User: The target is a SnoaL-like domain-containing protein from Pseudovibrio.

Target sequence: METAYTIANRINSFFQNLDEGQWKTAQESLFDPVYLEDALCGAEPACQTSPQLAMDRMKAFLTRFDASLHYISNIIVESQEQKACARLYSTRTYHKTGASPPGFLKIYGIYEMSLVNSGGQWQIDFLKFSERFREGSSALLDLEPDAE

Starting minibinder: GLAALLRANPELNLSEEEFVRRVARILKRKFPDISIEEIEEELRKYGGLPAPSSPEEGFYWTFVFPGKKPEGVFIPIEDILAER

This is the structural model for those sequences.
Amino acid sequence: METAYTIANRINSFFQNLDEGQWKTAQESLFDPVYLEDALCGAEPACQTSPQLAMDRMKAFLTRFDASLHYISNIIVESQEQKACARLYSTRTYHKTGASPPGFLKIYGIYEMSLVNSGGQWQIDFLKFSERFREGSSALLDLEPDAE
Amino acid sequence: GLAALLRANPELNLSEEEFVRRVARILKRKFPDISIEEIEEELRKYGGLPAPSSPEEGFYWTFVFPGKKPEGVFIPIEDILAER
């Protein structure tokens, strides 16, 4: 079995679960504790936190929008025994129908991660996003999270 | 690896051996029941690990020692520089 493929699949599944609103399933991909550095989710300064609190931040961010797509590519994985790291490109695409101004926000950047194999499962213990540039409307970031 | 980490943090001005020695002594205080040799061996396995955006603050690593639950450790750069 290819360890790099298993890790890449874990990473792909994490982002797919976020975009599909499968919060509990996405949370299972996170190690306790997890280091989160993501300005969009309000994790600046970066912090070591629990999977539940990290997921609460991501959910609060993502429920501002009608839809999100974390397109990821150029995944490079390095692993040794029970530890791994990954670097990948991402376009974080967010959309809100009927917003004024209506539209979208695309944020292009790089995810850097580390993972640990705990009990036979790879879990993310370090998650960092670094923005390179964006296009669209940053006003979408001022929308309120969906309380319901 | 460690070599890449040290190239990215030239202000440390440390050889790989000295970096491992200093970090291992810091970790020995946190894990007193783990031998210094086991700690150094674990450190040398961590190639390519990501670092926070502010390297002046430090490095976060999760260590997996035999018989221990995995534990995340934050190691400030100033502690590494102060360790002799």

Advisor: The structures and binding outcomes discussed here are computer predictions, not measurements.

User: What do the binder changes G48D and P70V do in the first trial?

Advisor: Both sit in loops, with unknown contacts because the starting binder cannot be placed reliably. Computed binding stays about the same and placement remains uncertain, so the start stays the running best.

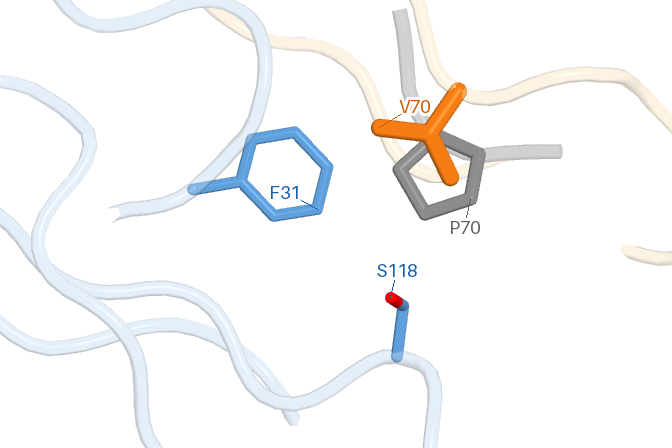
P70V near target Phe31 and Ser118, with the old side chain gray, the new orange and target residues blue. Only one of the repeated predictions is pictured each time, with dashes for its possible hydrogen bonds; the text goes by what most predictions agree on, which may be fewer bonds.

User: What about Y60T with P70I?

Advisor: Binder Tyr60, in the second strand, and Pro70 have no dependable contacts to compare. The predicted effect is negative, and the pair is dropped. With neither design convincingly docked, the cause is unclear.

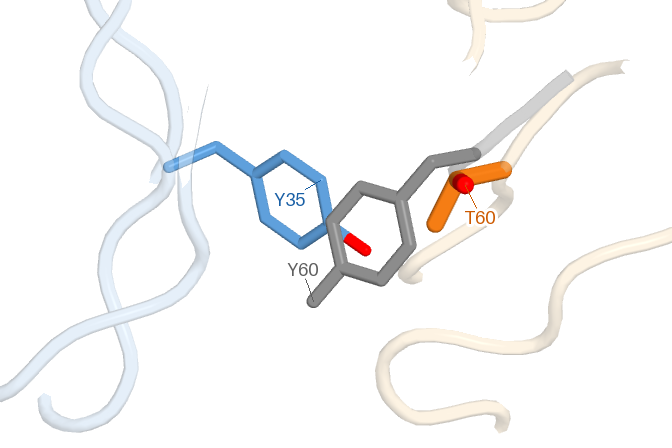
Y60T near target Tyr35, with the old binder overlaid on the new pose.

User: And A51V with V64A?

Advisor: Binder Ala51 lies in the first strand and Val64 in a loop, their partners unknown. These changes are expected to hurt and are discarded, with no reliable structure to explain why.

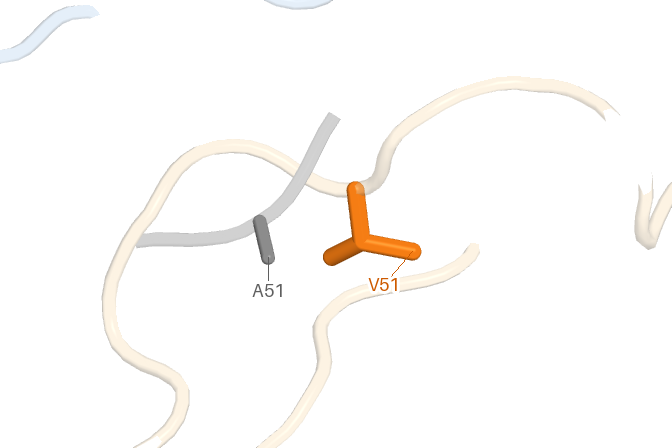
A51V, with the old binder overlaid on the new pose.

User: How do P52F and P55W fare?

Advisor: They replace binder prolines in the first strand and following loop, again without known contacts. Computed binding goes up sharply, making this the running best. The binder now docks clearly: Phe52 makes a backbone hydrogen bond to target Lys128, and Trp55 rests against target Glu37, Pro45 and Ala46. Removing proline may free the backbone for bonding while tryptophan adds a broad contact surface, but neither change is tested alone.

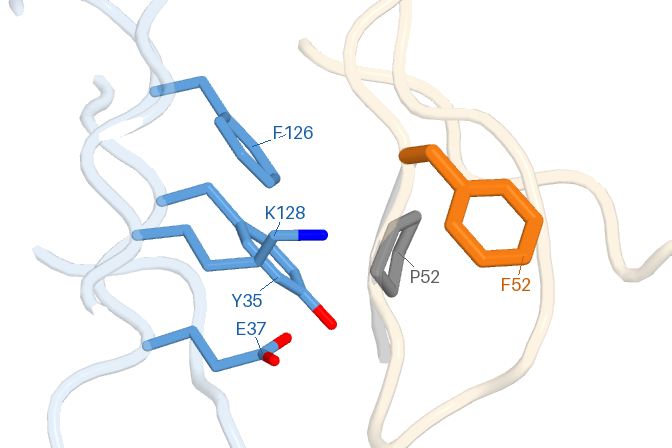
P52F among target Tyr35, Glu37, Phe126 and Lys128.

User: On that design, what about L49Y and T62H?

Advisor: Binder loop residue Leu49 touches target Glu78, Gln80 and Lys83. Thr62, in the binder's second strand, meets target Phe31 and Val116, hydrogen-bonds to Asp125 and makes a backbone bond with Lys83. The modelled interface deteriorates badly. Docking becomes uncertain, perhaps because the rings crowd sites suited to smaller residues.

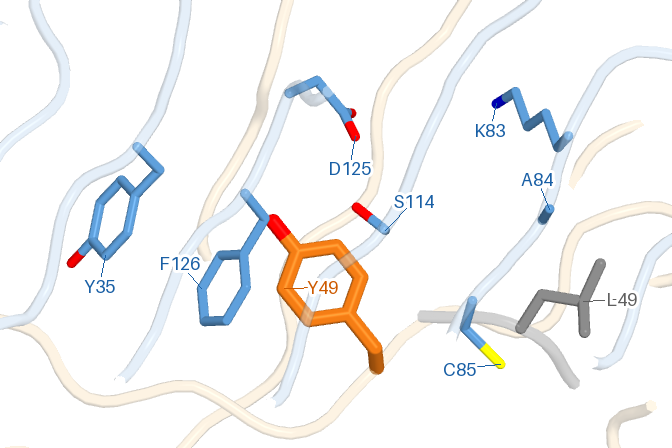
L49Y overlaid on the earlier pose, near target Lys83, Cys85 and Phe126.

User: What happens with Y60A and G72A?

Advisor: Binder Tyr60 lies against target Tyr35 and Phe126 and hydrogen-bonds to Gln48; the binder's third-strand Gly72 grazes target Pro33 and Gln48. The pair is predicted to be very damaging. No clear binding mode survives, plausibly because alanine cannot replace the aromatic packing.

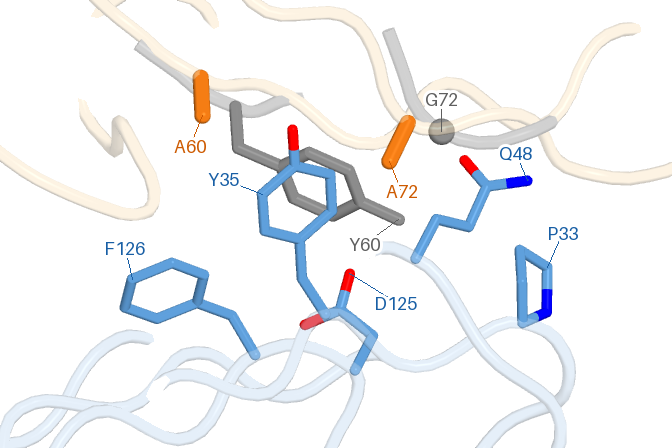
Y60A and G72A near target Pro33, Tyr35, Gln48 and Phe126.

User: And E57P with Y60F?

Advisor: Binder Glu57, in the second strand, has no consistent target partner, whereas Tyr60 offers both packing and a hydrogen bond. Computed binding goes down steeply. Phe60 keeps the packing but loses the bond to target Gln48, while binder Lys45 gains a backbone bond to target Gln80. The missing hydroxyl, a strand strained by proline, or both could be responsible.

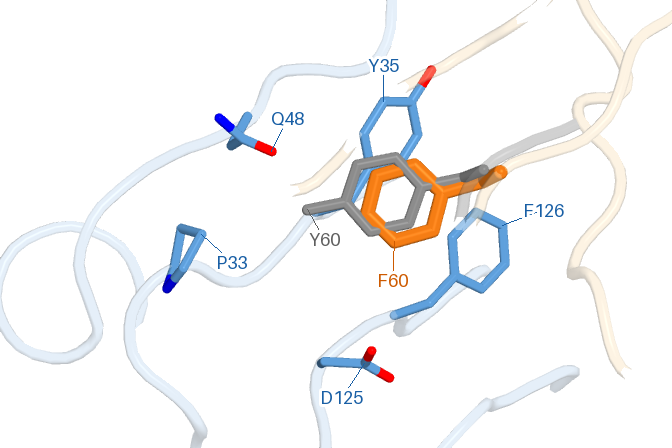
Y60F beside target Tyr35, Gln48 and Phe126.

User: What do A51L and S53Y do?

Advisor: In the binder's first strand, Ala51 touches target Phe126, and Ser53 touches target Tyr35 and hydrogen-bonds to Glu37. The predicted effect is strongly negative. The binder loses its defined position, suggesting little room for bulk along this strand.

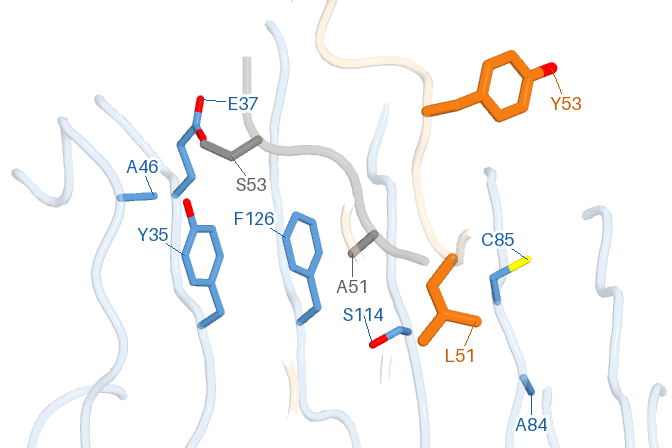
A51L and S53Y near target Tyr35, Glu37 and Phe126.

User: How about S53F with T62G?

Advisor: Binder Ser53 and Thr62 hydrogen-bond to target Glu37 and Asp125, respectively. Replacing both is expected to hurt greatly. Placement turns unreliable, possibly because neither substitute offers these carboxylates a hydroxyl.

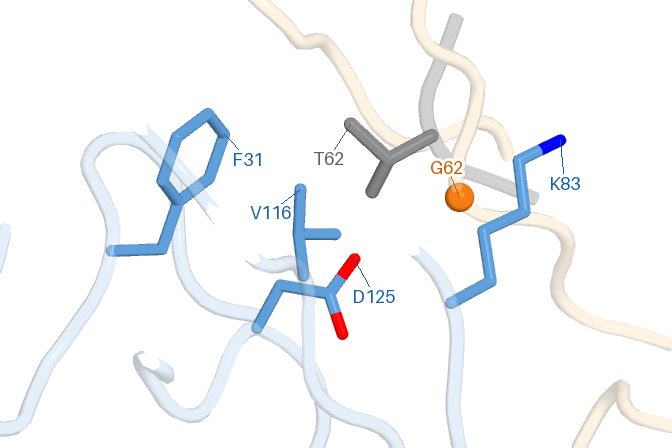
T62G near target Phe31, Lys83, Val116 and Asp125.

User: And F52I with Y60V?

Advisor: Binder Phe52 has the backbone bond to target Lys128, and Tyr60 meets the target's aromatic pair, Tyr35 and Phe126. Computed binding falls far below the running best. No dependable complex emerges; valine may be too short to span those rings.

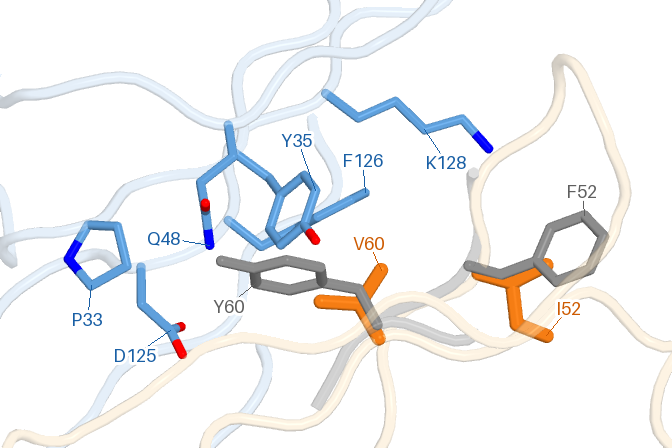
Y60V and F52I near target Tyr35, Gln48, Phe126 and Lys128.

User: What comes of Y46D and Y60R?

Advisor: Tyr46, in the binder's third helix, leans on target Gln80, Glu81 and Lys83, while binder Tyr60 covers the aromatic pair. The modelled interface deteriorates severely. New contacts cannot be assigned, but exchanging two rings for charges probably sacrifices packing.

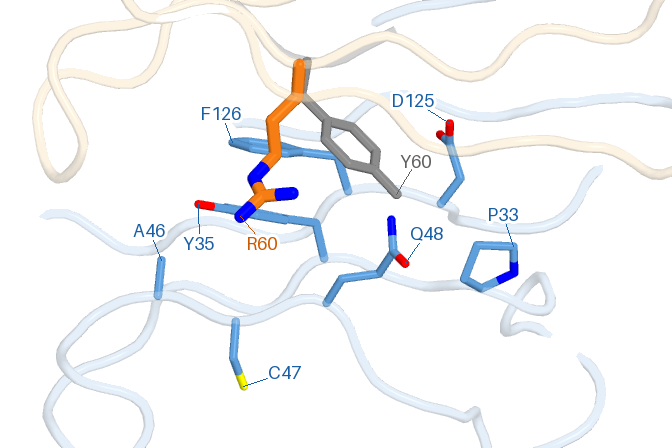
Y60R overlaid on the earlier pose, near target Tyr35, Gln48 and Phe126.

User: What about Y46E and Y60E?

Advisor: These replace the same binder tyrosines, at the same two patches. The predicted effect is again very negative, with docking unresolved. Both charges fare poorly at position 60, consistent with a need for the ring, although each trial also removes Tyr46.

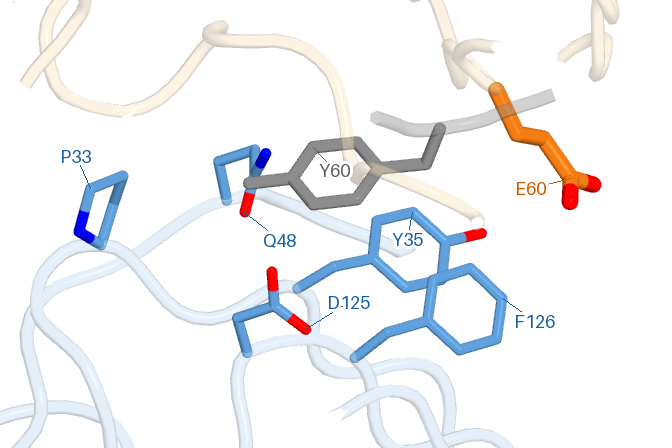
Y60E beside target Tyr35, Gln48 and Phe126.

User: How do S53H and K69P fare?

Advisor: Binder Ser53 contacts target Tyr35 and Glu37; binder Lys69, in a loop, has no lasting contact. Together the changes are predicted to be highly damaging. The binder finds no settled position: histidine may crowd the site, or proline may distort the loop.

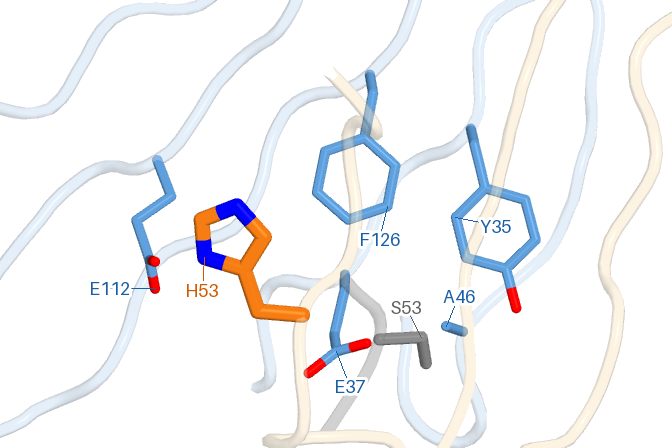
S53H overlaid on the earlier pose, near target Tyr35 and Glu37.

User: And K45E with L49T?

Advisor: Lys45, in the binder's third helix, forms a salt bridge with target Glu81, and binder Leu49 rests on target Glu78, Gln80 and Lys83. Computed binding drops heavily. The arrangement becomes doubtful, perhaps because glutamate repels Glu81 and threonine offers less nonpolar surface.

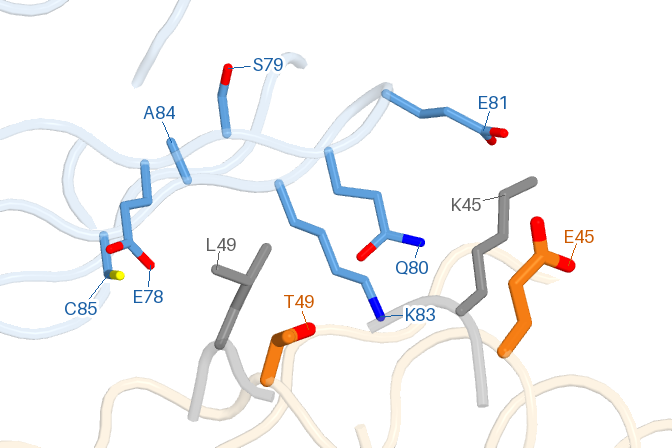
L49T and K45E near target Glu78, Gln80, Glu81 and Lys83.

User: What do Y60V and T62V do?

Advisor: Besides packing, binder Tyr60 and Thr62 hydrogen-bond to target Gln48 and Asp125. This pair is expected to hurt badly, leaving no trustworthy docking. Valine mimics threonine's shape without its hydroxyl, but losing tyrosine could explain the result by itself.

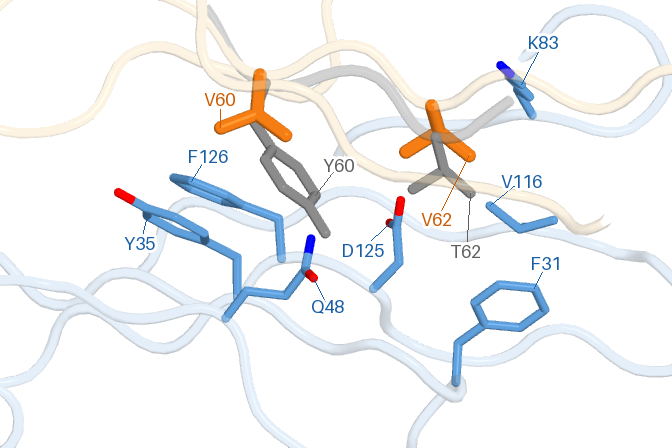
T62V and Y60V overlaid on the earlier pose, near target Phe31, Tyr35, Gln48 and Asp125.

User: How about S53Y with T62R?

Advisor: Both original binder residues are small hydrogen-bond partners for target acids, Glu37 and Asp125. The predicted effect is strongly negative, so the P52F and P55W design remains the running best. The fit is unresolved; arginine could pair with aspartate, but both replacements may be too large.

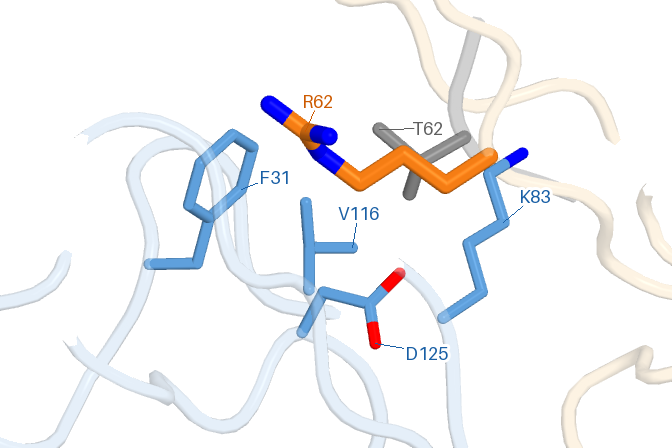
T62R overlaid on the earlier pose, near target Phe31, Lys83, Val116 and Asp125.

User: What happens with F31M and F74M?

Advisor: The binder's own Phe31, in a loop, has no regular target contact, and its third-strand Phe74 only brushes target Tyr35. The modelled interface improves greatly, and both changes enter the running best. Met74 now nestles against Tyr35, while Met31 still lacks a partner. Binder Trp55 adds contact with target Asp38, and target Gln80 gains a backbone bond with binder Lys45 but loses contact with binder Tyr46. Flexible methionine may fit Tyr35 better, though its contribution is not isolated.

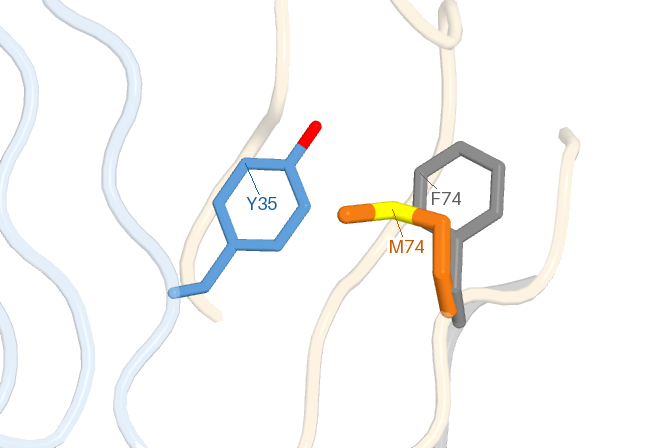
F74M beside target Tyr35.

User: And E57R with K68R?

Advisor: Neither binder residue, Glu57 in its strand or Lys68 in a loop, consistently touches the target. The changes are predicted to be advantageous and are kept. Neither arginine gains a stable partner, though binder Tyr46 regains target Gln80 and binder Lys45 loses its backbone bond there. The contacts offer no clear explanation; added positive charge may suit this acidic target.

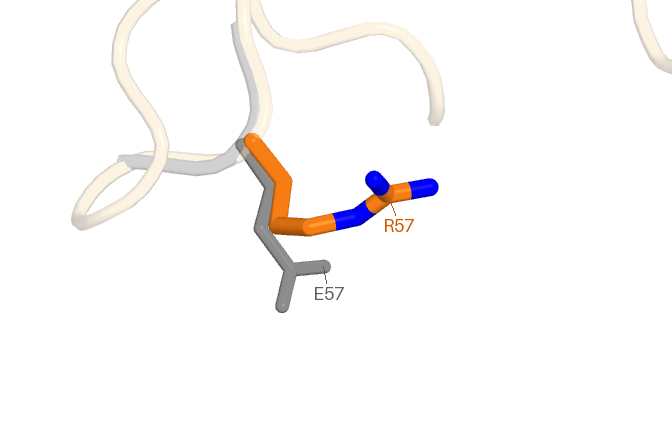
E57R, with no target residue close enough to draw.

User: Which design is best overall, and what does this target want?

Advisor: The best carries F31M, P52F, P55W, E57R, K68R and F74M, with predicted binding far above the start.

Final sequence: GLAALLRANPELNLSEEEFVRRVARILKRKMPDISIEEIEEELRKYGGLPAFSSWERGFYWTFVFPGRKPEGVMIPIEDILAER

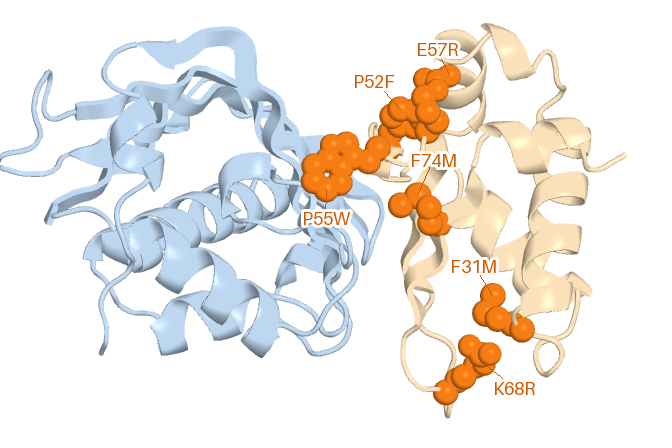
The final complex, with the target pale blue, the binder pale orange and changed side chains as orange spheres.

The predictions favor binder Tyr60, with its ring against target Tyr35 and Phe126 and a hydrogen bond to Gln48, alongside flexible binder Met74 against that same Tyr35. They favor small binder residues nearby: Ala51 against target Phe126, and hydroxyl-bearing Ser53 and Thr62 facing target Glu37 and Asp125. Binder Phe52 supplies a backbone bond to target Lys128, and broad Trp55 finally covers target Glu37, Asp38, Ala39, Glu44 and Cys47. Positive Lys45, aromatic Tyr46 and nonpolar Leu49 on the binder hold the target's Gln80 to Lys83 segment.

They disfavor prolines at binder positions 52 and 55, bulk at 51, 53 and 62, acids at 45 and 46, and replacing Tyr60. Because every trial pairs two changes, each single-position preference remains an inference.